Fitting a nanobody to dihydrofolate reductase

How does a binder grip a surface where charged side chains sit beside greasy ones? Covering a hydrophobic patch is usually favorable, but polar groups stripped of water need new partners. This site on dihydrofolate reductase from Prevotellaceae poses that problem, mixing glutamates and arginines with leucines and methionines, mostly on helices and loops.

Target sequence: MMINIIACLSKNRAIGLNNQLLYHIKADMARFKQLTMGHTILMGRRTYDSLPHGALPGRRNIVLSRQLQTLPDSEVYASLEMALEHCAEDEYIYIIGGAELYEQTIGMAQRLYLTIVDDRPMYADTFFPLFESDFKLVSISQYEKSEDAHYAFAFLEYVRV

Starting nanobody: EVQLLESGGGEVQPGGSLRLSCAASGFTVGDSVMSWYRQAPGKQREWVSVIFSSGKIAYAESVKGRFTISRDNAKNTLYLQMSSLRAEDTAVYYCAKGLSDDLRGPNTYWGQGTLVTVKP

Predicted structure:
């Protein structure tokens, strides 16, 4: 079972405010697609509802919800464990949020794919869990402010130690 | 009410073995996803192993081949047999109950934990 987490967060681990993502970076969306295409994405119901066109194409979409209704091109399970029971032992699974699911999965994740934005927002209500004691940084790519990015940011990859 | 009580922790030399038990009440262990987690000093709680209601089993890479999860439905008890113990296995070990098939209650119930110390 290969659990991976993808998240975009500030230097103080802020990820959202009022059910909205704090950051929209074009390079981050392209990286997300490259990492997840052909694999499994696993998300909470609020994250699914935030997708403008529902299930993301080219990927196995898994949604966690106790309201077990049919969702187009998606699989719905009541809990993380019920979803994982239906995954292959060698399946690559990408946790894409939200905050509660990051909390549930941080202790299981083997790899973190983090976009760290050079910002410390004063107001945020959702945060990425503490992780640095359990993971080692293995890759970093830094980017400056540009026409496509209001903040400097970095792509960081961590592996569980 | 759901209750989970871990036992069997203690001090052991490197290479030694321990068997942890988790006595469950208020539900049937065979009808739930059951897991072991651990938390070492200064670290976050980390997943160790799971047994699904179907009997399917999975292990964290760090314990594969050394730890064995099992259950005894007649005794309503979850077990973790630990062998070839290492210093890095020193932690408080927690039993956890996942969501039941009837979808009632919180996603996870936790026991109080049992301390395992592998002496250097």
């Amino acid at each position: 079972m290969m659990i991976n987490i993808i998240a975009c967060l500030s230097k103080n681990r802020a990820i959202g405010l009022n059910n909205q993502l704090l950051y929209h970076i074009k390079a981050d969306m392209a990286r997300f697609k490259q990492l997840t295409m052909g694999h499994t994405i696993l998300m909470g119901r609020r994250t699914y509802d935030s997708l403008p066109h529902g299930a993301l194409p080219g990927r196995r979409n898994i949604v966690l919800s106790r309201q077990l209704q049919t969702l187009p091109d998606s699989e719905v399970y009541a809990s993380l464990e019920m979803a994982l029971e239906h995954c292959a032992e060698d399946e690559y699974i990408y946790i894409i949020g939200g905050a509660e699911l990051y909390e549930q999965t941080i202790g299981m994740a083997q790899r973190l794919y983090l976009t760290i934005v050079d910002d410390r927002p004063m107001y945020a209500d959702t945060f990425f869990p503490l992780f640095e004691s359990d993971f080692k940084l293995v890759s970093i790519s830094q980017y400056e402010k540009s026409e496509d990015a209001h903040y400097a940011f970095a792509f960081l990859e961590y592996v569980r130690v | 009410e759901v209750q989970l009580l871990e036992s069997g922790g203690g001090e052991v030399q490197p290479g030694g073995s321990l068997r942890l038990s988790c006595a469950a009440s208020g539900f049937t262990v065979g009808d739930s996803v059951m897991s072991w987690y651990r938390q070492a000093p200064g670290k976050q709680r980390e997943w160790v192993s799971v047994i699904f209601s179907s009997g399917k089993i999975a292990y964290a890479e760090s314990v594969k081949g050394r730890f064995t999860i099992s259950r005894d439905n007649a005794k309503n008890t979850l077990y973790l047999q630990m062998s070839s113990l290492r210093a890095e296995d020193t932690a408080v070990y927690y039993c956890a109950k996942g969501l039941s098939d009837d979808l009632r209650g919180p996603n996870t119930y936790w026991g109080q934990g049992t301390l395992v110390t592998v002496k250097p």

All structures and binding changes here are computational predictions, not experimental observations. Each variant is built from and compared with the incumbent, the best design so far. Numbering runs sequentially along each chain, without an antibody scheme, and residues belong to the nanobody unless marked as the target's.

Problem: What does D101S do in CDR3, the third binding loop?

Solution: Predicted affinity increases greatly, and the variant becomes the incumbent. D101 only grazes target M82, while S101 has no stable partner, and framework W47 loses its contact with target M1. These contacts do not explain the gain, though shedding an unpaired charge may help.

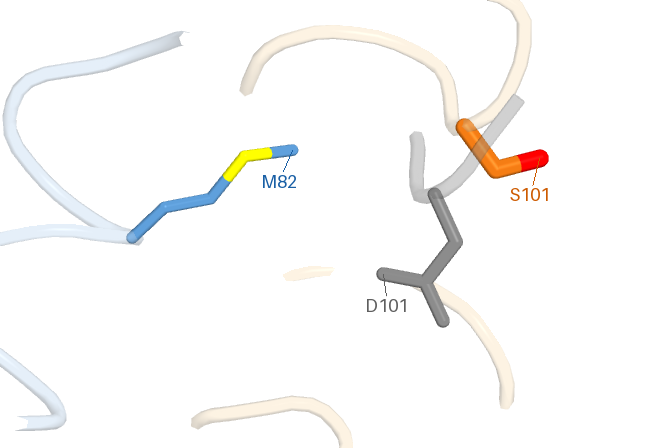
D101S near target M82, with the old side chain gray, the new one orange and the target blue. These views use one predicted model apiece and draw its polar contacts as dashes; the discussion ignores those that don't recur across predictions.

Problem: How does K56W in CDR2 fare?

Solution: It ranks far lower. K56 hydrogen bonds to the backbone of target E85 and C87, whereas the tryptophan variant cannot be placed reliably. A rigid ring probably cannot copy the way a flexible lysine reaches backbone carbonyls.

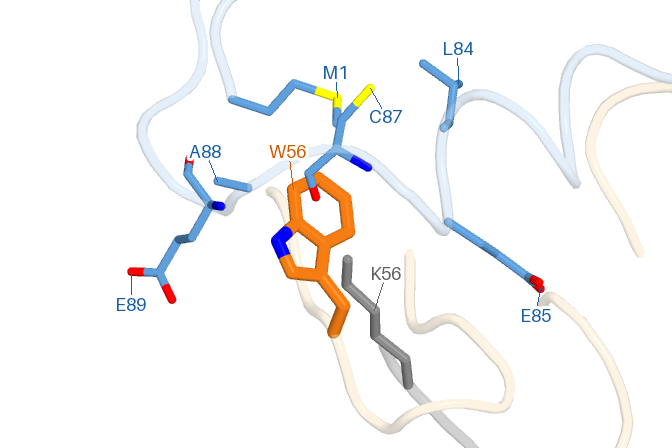
K56W with target M1, L84, E85, C87, A88 and E89.

Problem: What follows from pairing S54D in CDR2 with N107Q in CDR3?

Solution: The predicted effect is strongly negative. In the incumbent, S54 hydrogen bonds to target E85, and N107 to target R66 and E100. The variant has no dependable binding geometry. Repulsion between the new aspartate and target E85 is plausible, but the longer glutamine could also contribute.

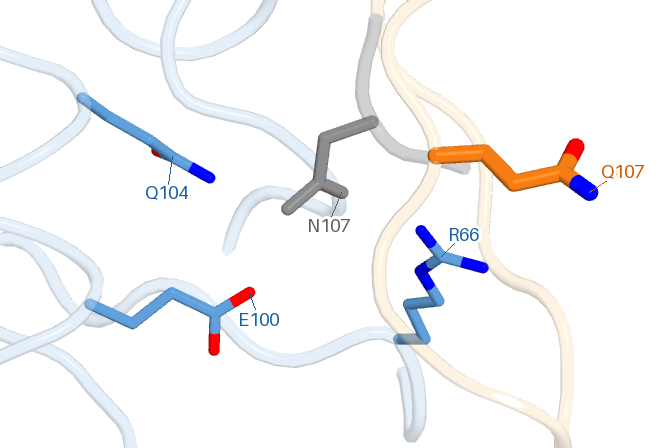
N107Q laid onto the earlier pose, with target R66, E100 and Q104.

Problem: What about S54T and K56R together in CDR2?

Solution: Predicted affinity decreases sharply. Threonine keeps a hydroxyl and arginine a positive charge, yet the model finds no convincing complex. The original hydrogen bonds to target E85 and C87 may depend on side-chain shape, though neither substitution can be blamed alone.

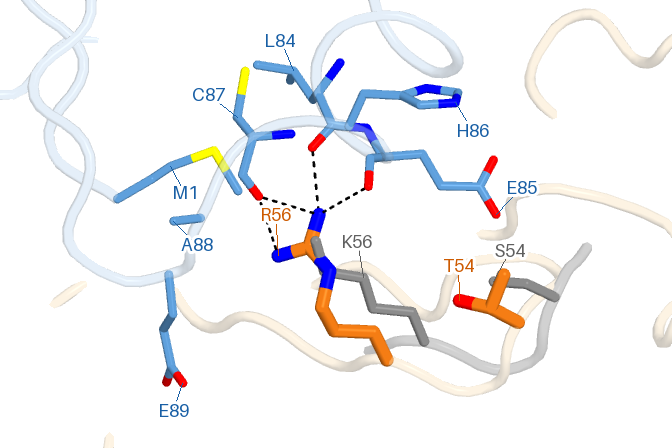
S54T and K56R with target M1 and the stretch from L84 to E89.

Problem: Where does F52T in CDR2, combined with R104Y in CDR3, rank?

Solution: Much lower than the incumbent. F52 lies against target E81, L84 and E85 on a helix, while R104 only brushes target R66. The variant's placement is uncertain. Losing the broad phenyl ring seems the likelier cause, but this pair cannot establish that.

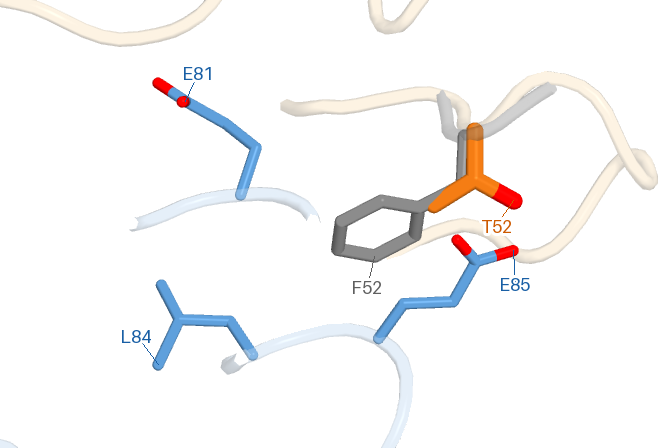
F52T laid onto the earlier pose, with target E81, L84 and E85.

Problem: How do L99Y and L103I in CDR3 affect the design?

Solution: Their predicted effect is large and negative. Y99 keeps leucine's contacts with target A78 and S79 but loses target R66. L103 rests against target L68 and A78 and makes a backbone hydrogen bond to target R66, all of which I103 gives up. W47 regains target M1, but the new shapes together appear to seat the loop less well.

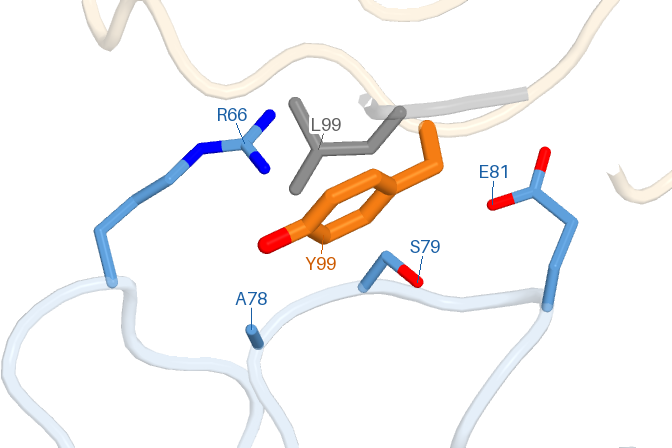
L99Y with target R66, A78, S79 and E81.

Problem: What does F52N do on its own?

Solution: Predicted affinity decreases steeply. The ring that covers target E81, L84 and E85 gives way to a small polar amide, and no reliable pose emerges. This single substitution supports the inference that the helix favors a broad nonpolar partner here.

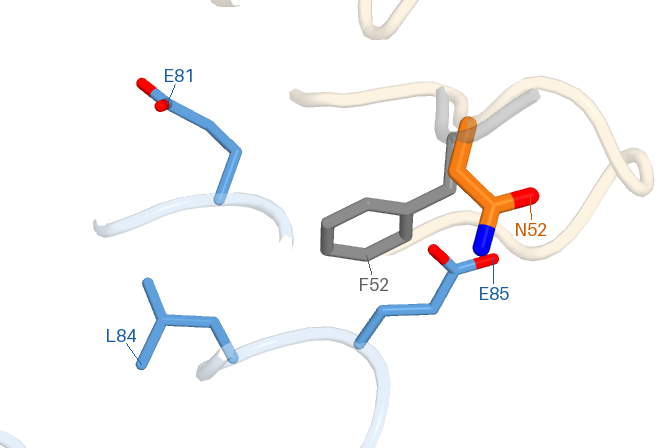
F52N laid onto the earlier pose, with target E81, L84 and E85.

Problem: What happens with D102S in CDR3?

Solution: The variant ranks higher and becomes the incumbent, carrying D101S with it. D102 has no lasting contact, whereas S102 sits against target E103, perhaps because a neutral residue approaches glutamate more easily.

The pose also shifts. Framework K43 and Q44 gain hydrogen bonds to the backbone of target V161 and L130, respectively, while E46 comes near the like charge of target D134. L99 leaves target R66, A78 and S79, so the gain may reflect the whole rearrangement.

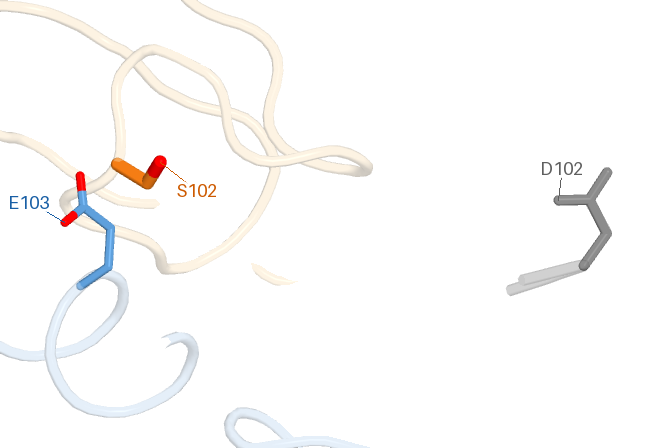
D102S beside target E103, with the old binder laid onto the new pose.

Problem: How does the design respond to L99D in CDR3?

Solution: It ranks far lower. In the shifted pose, L99 nestles against target E81 and M108, and its backbone hydrogen bonds to target E81 and Q104. The aspartate variant has no trustworthy placement, probably because it removes hydrophobic surface and puts a negative charge beside a glutamate.

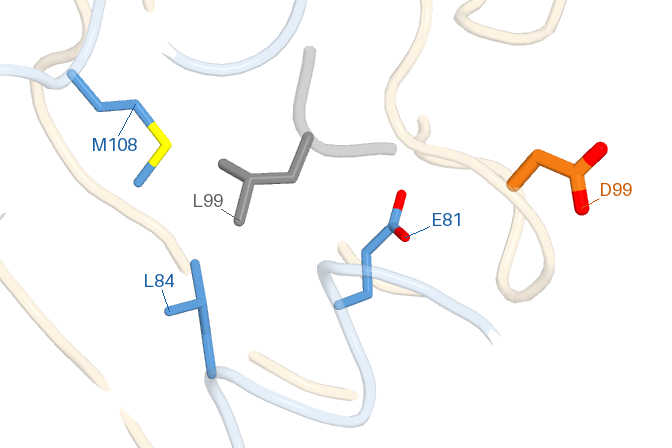
L99D laid onto the earlier pose, with target E81, L84 and M108.

Problem: What is the effect of S54Y in CDR2?

Solution: The predicted effect is strongly negative. S54 hydrogen bonds to target E85 through both backbone and side chain, while the tyrosine variant yields no clear complex. Its hydroxyl sits beyond a bulky ring and likely cannot take the place of serine's.

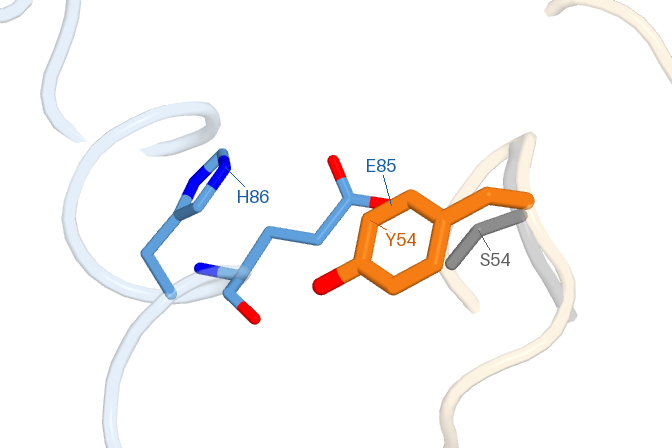
S54Y laid onto the earlier pose, with target E85 and H86.

Problem: Where does S101R in CDR3 place the design?

Solution: It ranks far lower. In the incumbent, S101 hydrogen bonds to the backbone of target Q104 and G107, and also joins target Q104 backbone to backbone. R101 trades these for a salt bridge with target E103. Elsewhere, Q44 gains a hydrogen bond to target D134 but loses its packing against target L130, and E46 moves away from target D134. A small hydroxyl close to the helix backbone seems worth more than the new charge pair.

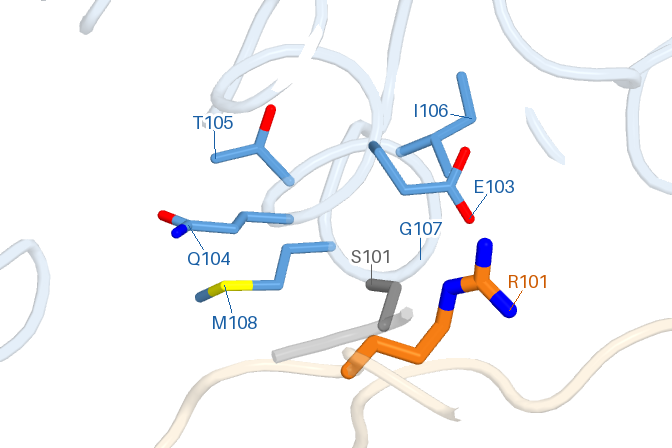
S101R with the target stretch from E103 to M108.

Problem: How do S53G and S54I fare together in CDR2?

Solution: Predicted affinity decreases. Position 53 skims target E85 either way, while I54 replaces serine's hydrogen bonds to that glutamate with simple packing. K56 gains a hydrogen bond to the backbone of target L84. The lost bonds may outweigh it, although glycine's flexibility could also matter.

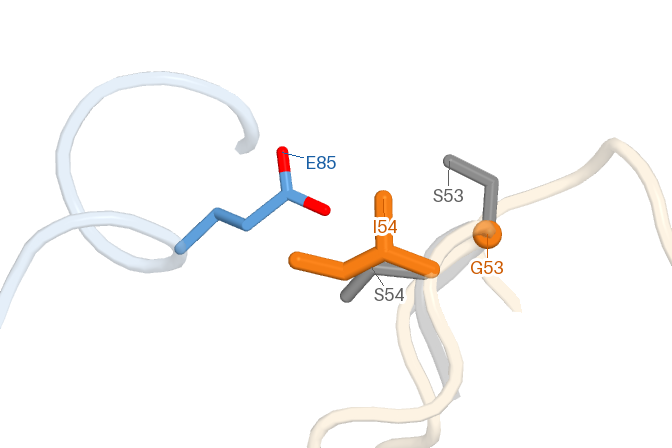
S53G and S54I beside target E85.

Problem: What comes of combining G105D and N107D in CDR3?

Solution: The predicted effect is positive, and both substitutions pass into the new incumbent. G105 has no consistent partner, whereas D105 hydrogen bonds to target Q104. N107 by now only grazes target R66, but D107 forms a salt bridge with it, and R104 gains another with target E103. Better charge matching is a likely reason, though neither substitution can take the credit alone.

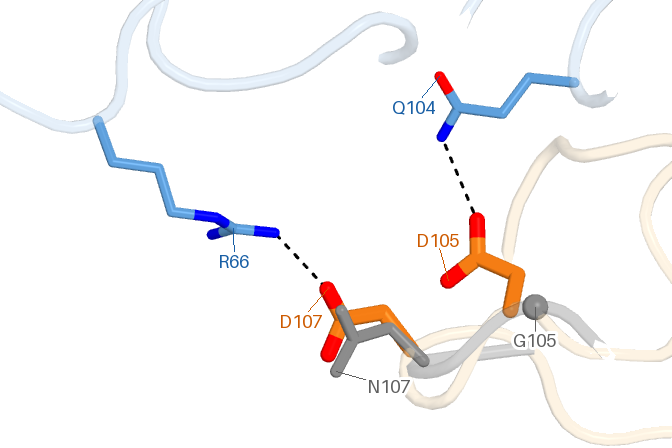
G105D and N107D with target R66 and Q104.

Problem: What does S100T do in CDR3?

Solution: Predicted affinity is essentially unchanged, and the incumbent stays. Serine and threonine both make only glancing contact with target Q104, so the added methyl probably has little to act on. D105 loses its hydrogen bond to target Q104 at no evident cost.

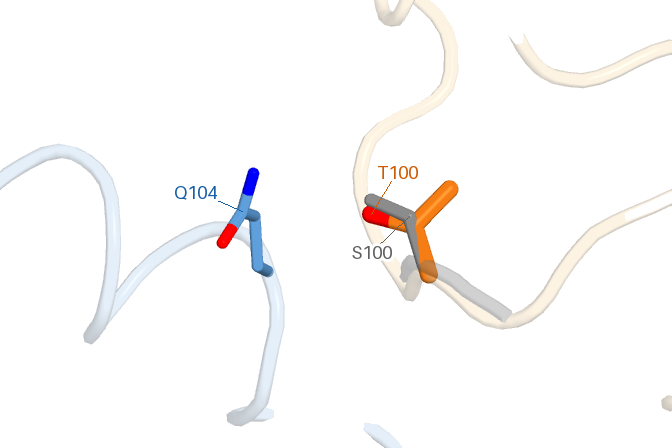
S100T near target Q104.

Problem: How does S101P in CDR3 compare?

Solution: It ranks lower. Proline has neither a hydroxyl nor a backbone NH, and the hydrogen bonds from S101 to target Q104 and G107 disappear. S102 also loses its packing against target E103, as does Q44 against target L130. In return, L99 reaches target L80 and L84, Q44 gains a hydrogen bond to target D134, and E46 retreats from that aspartate, but these apparently do not compensate.

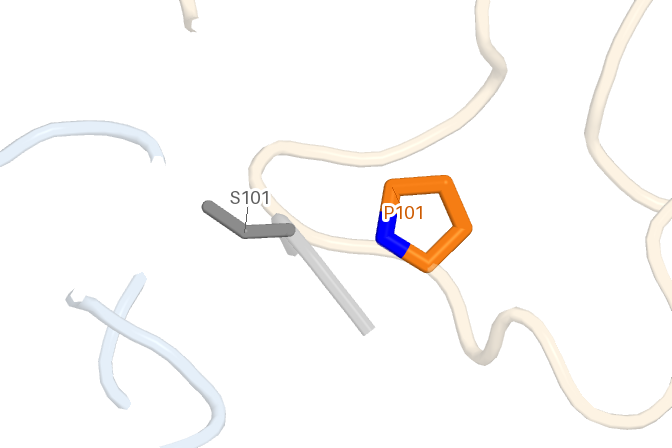
S101P with the old binder laid onto the new pose and no target residue near enough to draw.

The best design overall carries D101S, D102S, G105D and N107D. It ranks far higher than the start, and its interface is predicted with confidence.

Final nanobody: EVQLLESGGGEVQPGGSLRLSCAASGFTVGDSVMSWYRQAPGKQREWVSVIFSSGKIAYAESVKGRFTISRDNAKNTLYLQMSSLRAEDTAVYYCAKGLSSSLRDPDTYWGQGTLVTVKP

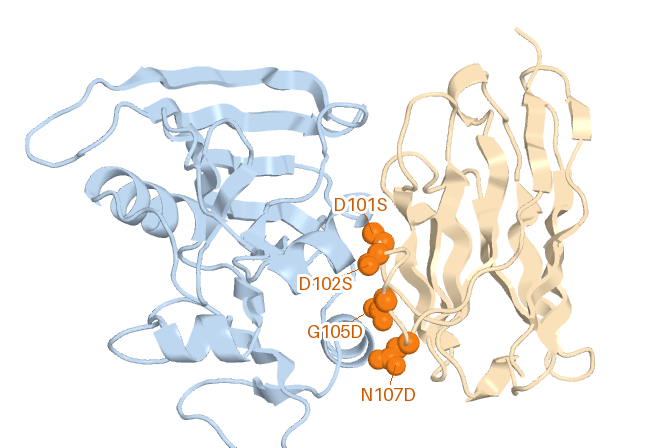
The final complex, with the target pale blue, the nanobody pale orange and the substituted side chains as orange spheres.

The predictions favor a CDR2 that fits closely around target E81 to C87: a broad nonpolar ring at 52, a small hydroxyl at 54 for target E85, and a lysine at 56 to reach the target backbone. In CDR3, they favor leucine at 99 against target E81 and M108, and small neutral serines at 101 and 102 along the helix bearing target E103 and Q104. Aspartates at 105 and 107 are favored as a pair, meeting target Q104 and R66, while R104 pairs with target E103. V33 in CDR1 and framework K43, Q44, E46 and W47 also carry modelled contacts, but no variant tests them.

The predictions argue against small polar residues at 52, bulky rings at 54 or 56, aspartate at 99, 101 or 102, and arginine or proline at 101. A new salt bridge is not automatically a gain: charge seems to help when it finds an opposite partner and leaves the close hydrogen bonds to the target backbone intact.